The target is a WG repeat-containing protein from Sphingomonas. Its binding site is a surface of strands and loops, with hydrophobic side chains set among charged ones, and its partner here is a helical minibinder of 65 residues.

Target sequence: MHPIALILALAGFGQDAYPLDCIYTSRAEKEIVVARNCAARTGDGGIRLDPTRFRDLTFSTKTGMAEVDVRGWYYVRRDGVSAPVMAFDNSPDEFHNDRARSPRDGKIGYVNRRLALAIPARFDGAFPFEHGRAVVCFGCTSESDGEHSFYAGGSWTCIDIRGRETRPRIEAAPGKVGATDCSRRAKP

Starting binder: MPRRYYYSEEDRERAEELRARVREAKAAGRPSRRDGREYLRLVMRMPRDSPEFQAAWDDLVDILP

Predicted starting complex, target first:
Amino acid sequence: MHPIALILALAGFGQDAYPLDCIYTSRAEKEIVVARNCAARTGDGGIRLDPTRFRDLTFSTKTGMAEVDVRGWYYVRRDGVSAPVMAFDNSPDEFHNDRARSPRDGKIGYVNRRLALAIPARFDGAFPFEHGRAVVCFGCTSESDGEHSFYAGGSWTCIDIRGRETRPRIEAAPGKVGATDCSRRAKP
Amino acid sequence: MPRRYYYSEEDRERAEELRARVREAKAAGRPSRRDGREYLRLVMRMPRDSPEFQAAWDDLVDILP
């Protein structure tokens, strides 16, 4: 084997371990930092962090988790378990009724506070839980009017914390937000 | 409910100014850690689903020291 080819193979192998950059609050610097070559995606939807970066994470006293941005928010537990979460404005989606929205393969599900997928990812649009219910839509599209993002079209309903539908599905007109109120019983 | 993190028009104007300075300083081979840090703080206030944030991510990784 030519010596040049061997050297390139070793260098290429080492450079692929953590190919993604990340943004997180550094414990050592007490400030938000950009870290190059920080993370790799895992097949289960989570991330694997460079051990040096993992040790530098800031874990919230409220949630027991760290927030890491790898072109999208991830929660990371102290034991290294992680999950992607949707954004709420500029922050990772918060837990309501032990549920936070988690994107998987172009669909949205919900993780619990242990970062287990408590509601499988099957919705095209999903809202945070409130009072044990959440609005979801199927076949809706994420749209923007330049200032706000919203879901439009498709079939809309409510789910409980186990992901079971609690209202009849209501069709939204193309380009329109669905009219669904999860806070009340369905009308006969 | 009040917003958890707010991104004002003043923040947007400040971020645009800092972005220009950070780019110029990097191109001149004299990056500013102070300006880069301030820019990062402002970008992290942007709504994550905005086109502005998506464009700024490439800037952050590319132009910060």
């Amino acid at each position: 084997m030519h010596p040049i080819a061997l050297i390139l193979a070793l260098a290429g192998f080492g450079q692929d371990a953590y190919p993604l950059d990340c943004i997180y609050t550094s414990r050592a610097e007490k400030e938000i930092v950009v870290a190059r070559n920080c993370a790799a995606r895992t097949g289960d939807g989570g991330i694997r962090l460079d051990p040096t970066r993992f040790r530098d994470l800031t874990f919230s006293t409220k949630t027991g988790m760290a927030e890491v941005d790898v072109r999208g928010w991830y929660y990371v537990r102290r034991d290294g378990v992680s999950a992607p979460v949707m954004a709420f404005d500029n922050s990772p989606d918060e837990f309501h009724n032990d549920r936070a929205r988690s994107p998987r393969d172009g669909k949205i599900g919900y993780v619990n506070r242990r970062l287990a997928l408590a509601i499988p990812a099957r919705f095209d649009g999903a809202f945070p839980f409130e009072h044990g219910r959440a609005v979801v839509c199927f076949g809706c599209t994420s749209e923007s009017d330049g200032e706000h993002s919203f879901y439009a079209g498709g079939s809309w309903t409510c789910i409980d914390i186990r992901g079971r539908e609690t209202r009849p599905r209501i069709e939204a007109a193309p380009g329109k937000v669905g009219a669904t109120d999860c806070s009340r019983r369905a009308k006969p | 409910m009040p917003r958890r993190y707010y991104y004002s028009e003043e923040d947007r104007e400040r971020a645009e100014e800092l972005r220009a300075r950070v780019r110029e300083a990097k191109a001149a081979g004299r990056p500013s850690r102070r300006d880069g840090r301030e820019y990062l703080r402002l970008v992290m206030r942007m709504p994550r689903d905005s086109p502005e944030f998506q464009a700024a991510w490439d800037d952050l990784v590319d132009i910060l020291p």

The target's strands supply hydrophobic I23, I32, V34 and W73 and acidic E31, E67 and D69, while its loops add D21, R36, R71 and the stretch from A87 to P92. All structures and binding outcomes below are computed predictions, not measurements. Each variant is compared with its parent, the best design so far, and mutations always refer to the binder.

## Variant 1

The mutations are P2→G, F53→Y and P65→G. In helix 3, F53 grazes target D69. In the terminal loops, P2 has no lasting contact and P65 brushes target R36.

The set is predicted to be beneficial and becomes the parent. Y53 hydrogen-bonds to target D69. Offering a hydroxyl to a carboxylate plausibly helps, although the glycines may also contribute.

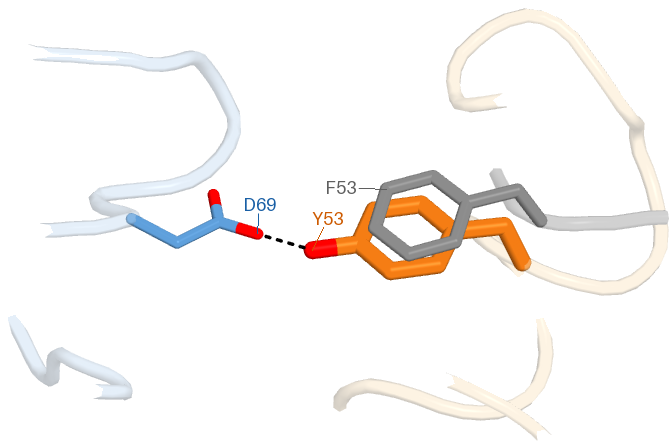
F53→Y beside target D69, with the old side chain gray, the new one orange and the target blue. The close-ups each come from a single predicted structure, whose polar contacts are dashed; the discussion ignores those that don't recur across predictions.

## Variant 2

M44→L in helix 2 accompanies P47→N and R48→V in the following loop. M44 rests against target I23, I32 and W73, and P47 skims target D89 and N90. R48 forms a salt bridge with target D69, lies against W73, A87 and N90, and hydrogen-bonds to the backbone of D89 and N90.

Predicted affinity is lower, so the parent stays. L44 retains only target I32, V48 only target A87, and N47 nothing steady. Valine lacks arginine's reach and charge, a likely cost alongside the reduced packing at 44.

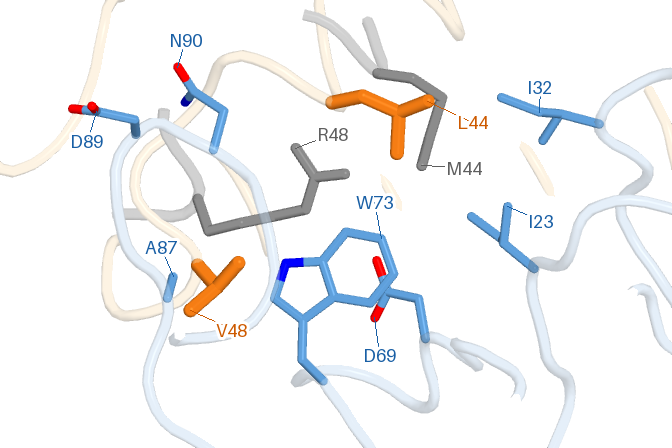
R48→V and M44→L with target I23, I32, D69, W73, A87, D89 and N90.

## Variant 3

W57→F changes a helix 3 residue that lies across target C22, I23, D69, V70 and R71.

This single mutation is predicted to be advantageous and is carried forward. F57 contacts target D21, I23, D69 and R71. The smaller ring may fit more comfortably between the charged side chains while still covering target I23.

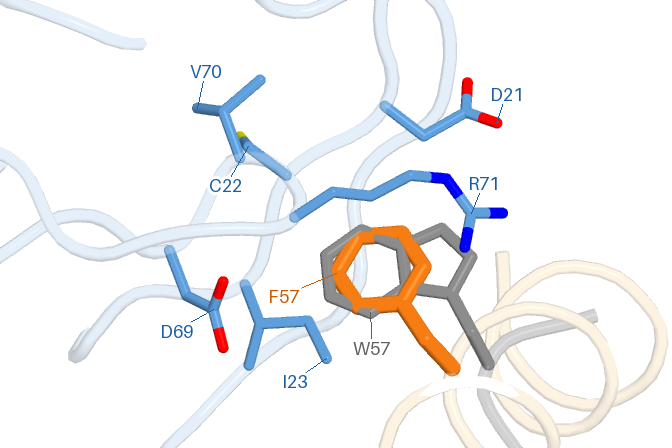
W57→F among target D21, C22, I23, D69, V70 and R71.

## Variant 4

This variant combines R45→K in helix 2, S50→T in the loop and A55→S in helix 3. Only R45 has a steady contact, a backbone hydrogen bond with target N90.

Predicted affinity is higher, and all three mutations enter the parent. K45 keeps the bond, while T50 and S55 remain unengaged. Elsewhere, binder Y5 gains a backbone hydrogen bond with target N90 and binder F57 meets target C22, though some other packing disappears. The benefit may be indirect, and no single mutation can claim it.

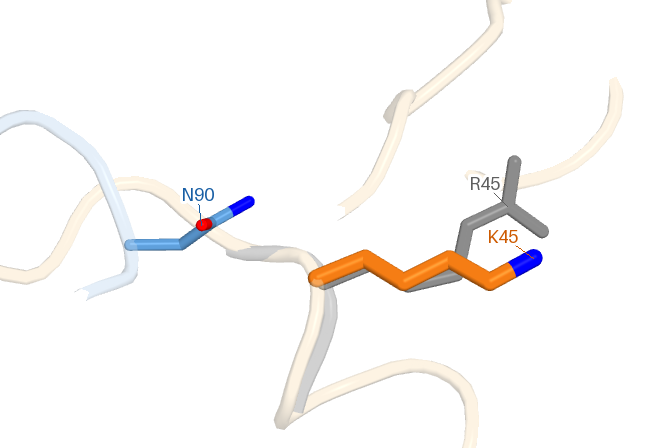
R45→K next to target N90.

## Variant 5

R34→E and G36→S alter helix 2 positions without steady target contacts, and D62→E alters a helix 3 residue that just reaches target R36.

The combination is predicted to be neutral and is not kept. E62 makes a backbone hydrogen bond with target R36, while binder Y5 loses its bond with target N90. These peripheral changes may be minor or may cancel.

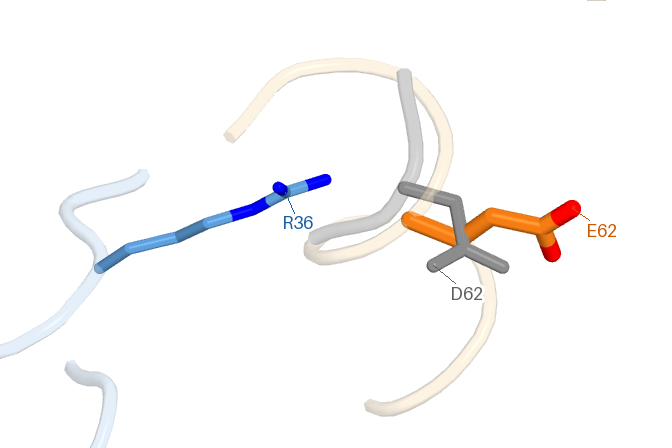
D62→E next to target R36.

## Variant 6

Next come Y5→A, Y53→W and V61→A. Loop residue Y5 bonds with target N90, and Y53 with target D69. In helix 3, V61 nestles against target D21, V34 and R36, with a backbone hydrogen bond to the last.

Predicted affinity is much lower. The binder shifts, A5 disengages, W53 trades target D69 for R71, and A61 holds only target R36. Losing both the hydroxyl at 53 and hydrophobic bulk at 61 probably loosens helix 3.

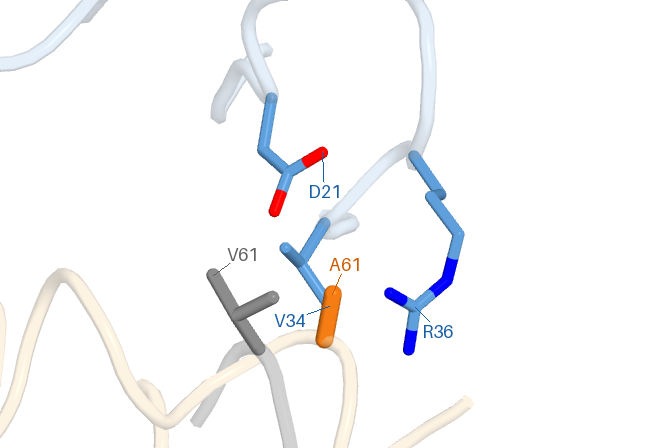
V61→A with target D21, V34 and R36.

## Variant 7

G2→E, F57→D and L60→E each introduce an acid. F57 covers target D21, C22, I23, D69 and R71. G2 lightly touches target F88 and D89, as L60 in helix 3 does target I23 and V34.

The set is predicted to be strongly deleterious, and no reliable bound arrangement emerges. Carboxylates at 57 and 60 would likely suit neither the hydrophobic patch nor nearby target D21 and D69.

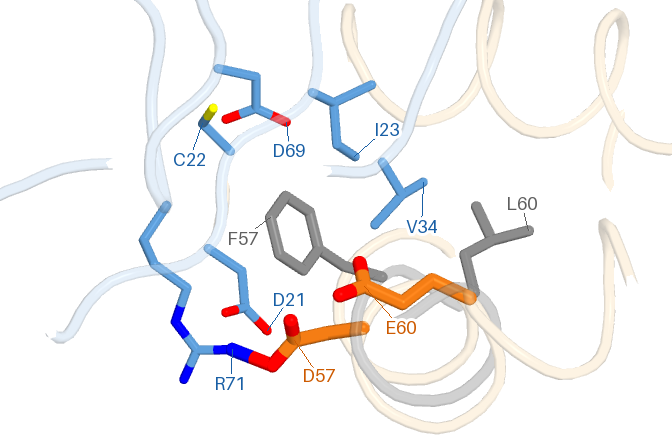
F57→D and L60→E with target D21, C22, I23, V34, D69 and R71.

## Variant 8

Here R48→K joins D58→F and D62→P. R48 pairs with target D69, D58 in helix 3 forms a salt bridge with target R71, and D62 brushes target R36.

Together they are predicted to be severely damaging, leaving the binder's placement uncertain. Phenylalanine cannot replace the salt bridge, proline may distort the helix, and lysine lacks arginine's flat guanidinium group. Any of these could be responsible.

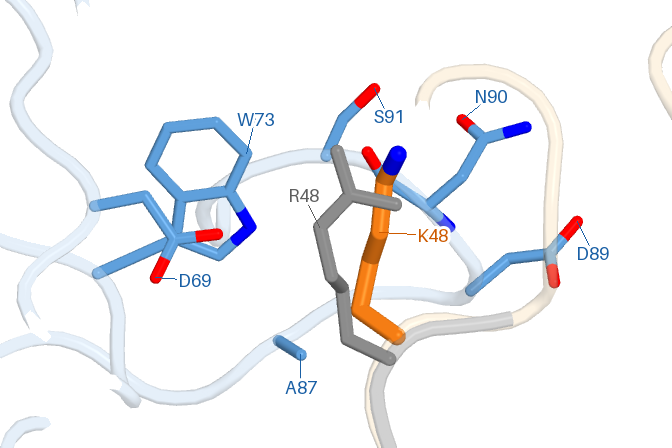
R48→K, with the variant laid onto the parent's pose, near target D69, W73, A87, D89, N90 and S91.

## Variant 9

The mutations K45→F, L60→I and V61→I span helices 2 and 3. K45 has a backbone bond with target N90, L60 grazes target I23 and V34, and V61 sits against target D21, V34 and R36.

Predicted affinity is far lower. Yet F45 and I61 preserve those contacts, and I60 settles against target V34. The contacts do not explain this loss.

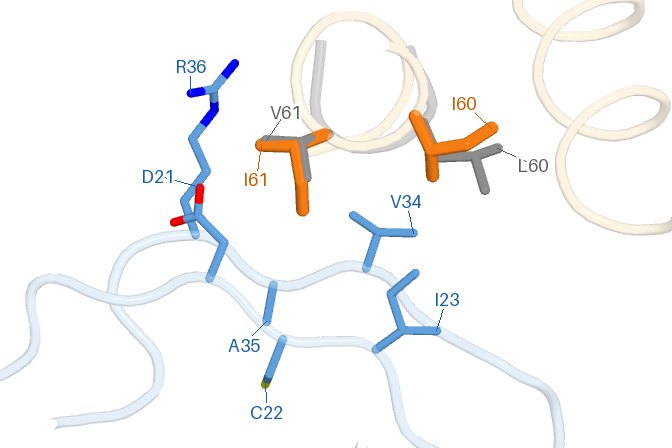
V61→I and L60→I with target D21, C22, I23, V34, A35 and R36.

## Variant 10

This variant carries G2→F, R37→E and F57→K. G2 skims target F88 and D89, R37 in helix 2 forms a salt bridge with target E31, and F57 occupies the patch around target I23.

The result is a much lower predicted affinity. In a shifted pose, F2 finds target S149, F150 and Y151, but E37 faces the like charge of target E31, and K57 retains only target I23. Repulsion and lost aromatic packing probably outweigh the new contacts.

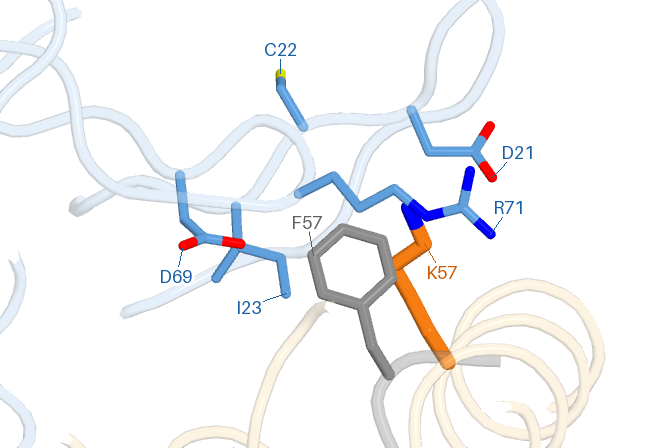
F57→K among target D21, C22, I23, D69 and R71.

## Variant 11

Y5→F, L60→F and V61→T come together. Y5 has its backbone bond with target N90, L60 lies at the edge of target I23 and V34, and V61 meets target D21, V34 and R36.

They are predicted to be highly deleterious. F5 disengages, F60 still makes only glancing contact, and T61 hydrogen-bonds to target D21 but packs less with R36. That bond may not repay the cost of shielding a hydroxyl from water, though the effects cannot be separated.

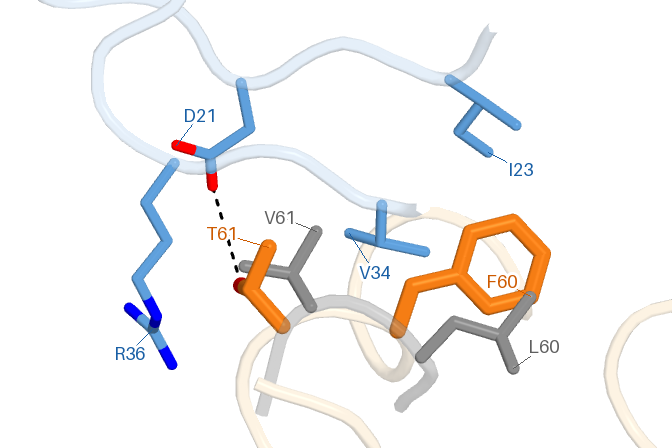
V61→T and L60→F with target D21, I23, V34 and R36.

## Variant 12

F57→N, L60→I and L64→M all lie in helix 3. F57 covers target I23 and its neighbours, L60 brushes target I23 and V34, and L64 leans on target V34.

Predicted affinity is sharply lower, with no dependable pose. A small amide in place of the ring at 57 is a likely cause, consistent with the variants carrying aspartate or lysine there.

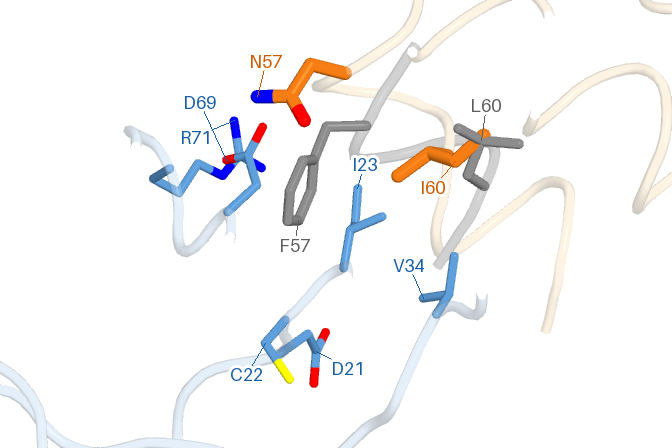
F57→N and L60→I with target D21, C22, I23, V34, D69 and R71.

## Variant 13

Y5→R alone replaces the loop residue that has a backbone hydrogen bond with target N90.

The mutation is predicted to be tolerated, without a gain, so the parent stands. R5 only grazes target N90, suggesting that neither the tyrosine nor its bond is essential.

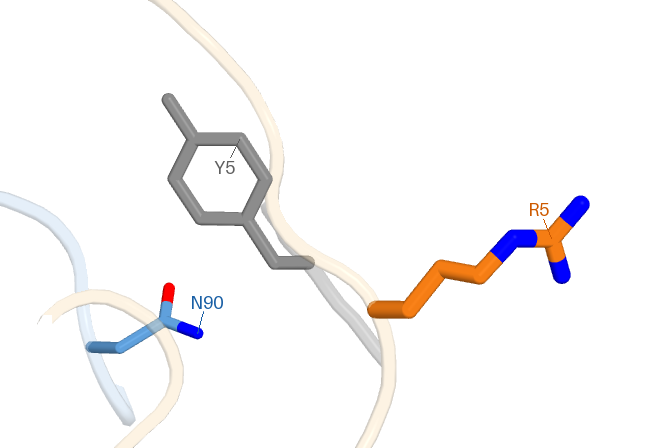
Y5→R beside target N90.

## Variant 14

G65→D changes the binder's C-terminal residue, which lightly touches target V34 and R36.

It is predicted to be very damaging, even though D65 rests against target R36 and forms a salt bridge with it. The contacts do not account for this, but glycine's backbone freedom may matter here.

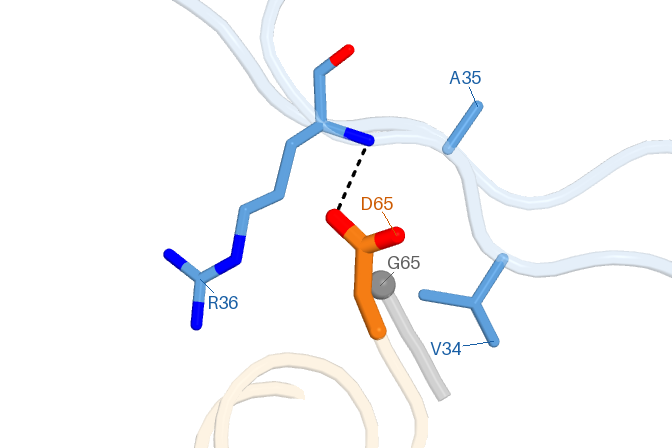
G65→D with target V34, A35 and R36.

## Variant 15

The mutations are R4→K, R48→K and L60→V. Loop residue R4 has a salt bridge with target E67 and backbone hydrogen bonds with N90 and S91. R48 links target D69, W73 and the loop around D89, while L60 skims target I23 and V34.

The set is predicted to be deleterious. The binder shifts, K4 moves to target H148, and V60 meets target V34. K48 touches target D69, W73 and A87 without the salt bridge. Lysine preserves charge, so arginine's shape and hydrogen bonding probably matter at one or both positions.

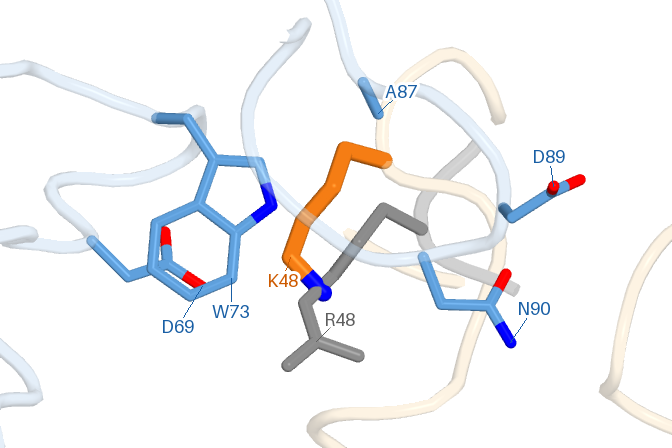
R48→K with target D69, W73, A87, D89 and N90.

## What the target favors

The best design is variant 4, carrying P2→G, R45→K, S50→T, F53→Y, A55→S, W57→F and P65→G. Its interface is confidently modelled, and its predicted affinity is much higher than the starting binder's.

Final binder: MGRRYYYSEEDRERAEELRARVREAKAAGRPSRRDGREYLRLVMKMPRDTPEYQSAFDDLVDILG

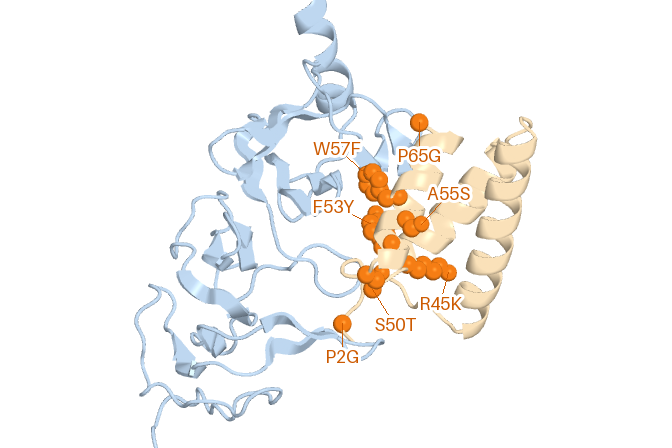
The final complex, with the target pale blue, the binder pale orange and side chains that differ from the start as orange spheres.

The predictions favor a hydrophobic binder face, built from L40, M44, F57, V61 and L64, over target I23, I32 and V34. The clearest preference is for phenylalanine over tryptophan at 57. Around this face, the favored design pairs binder R4, R37, R48 and D58 with target E67, E31, D69 and R71, respectively, and binder Y53 offers a hydroxyl to target D69.

The predictions disfavor aspartate in place of glycine at binder position 65. They also argue against polar residues at 57, an acid at 37, and replacing R48, L60 or V61, even with similar side chains, although that evidence comes from combined mutations. Binder position 5 is more permissive, accepting arginine. An added salt bridge or hydrogen bond does not by itself ensure higher predicted affinity.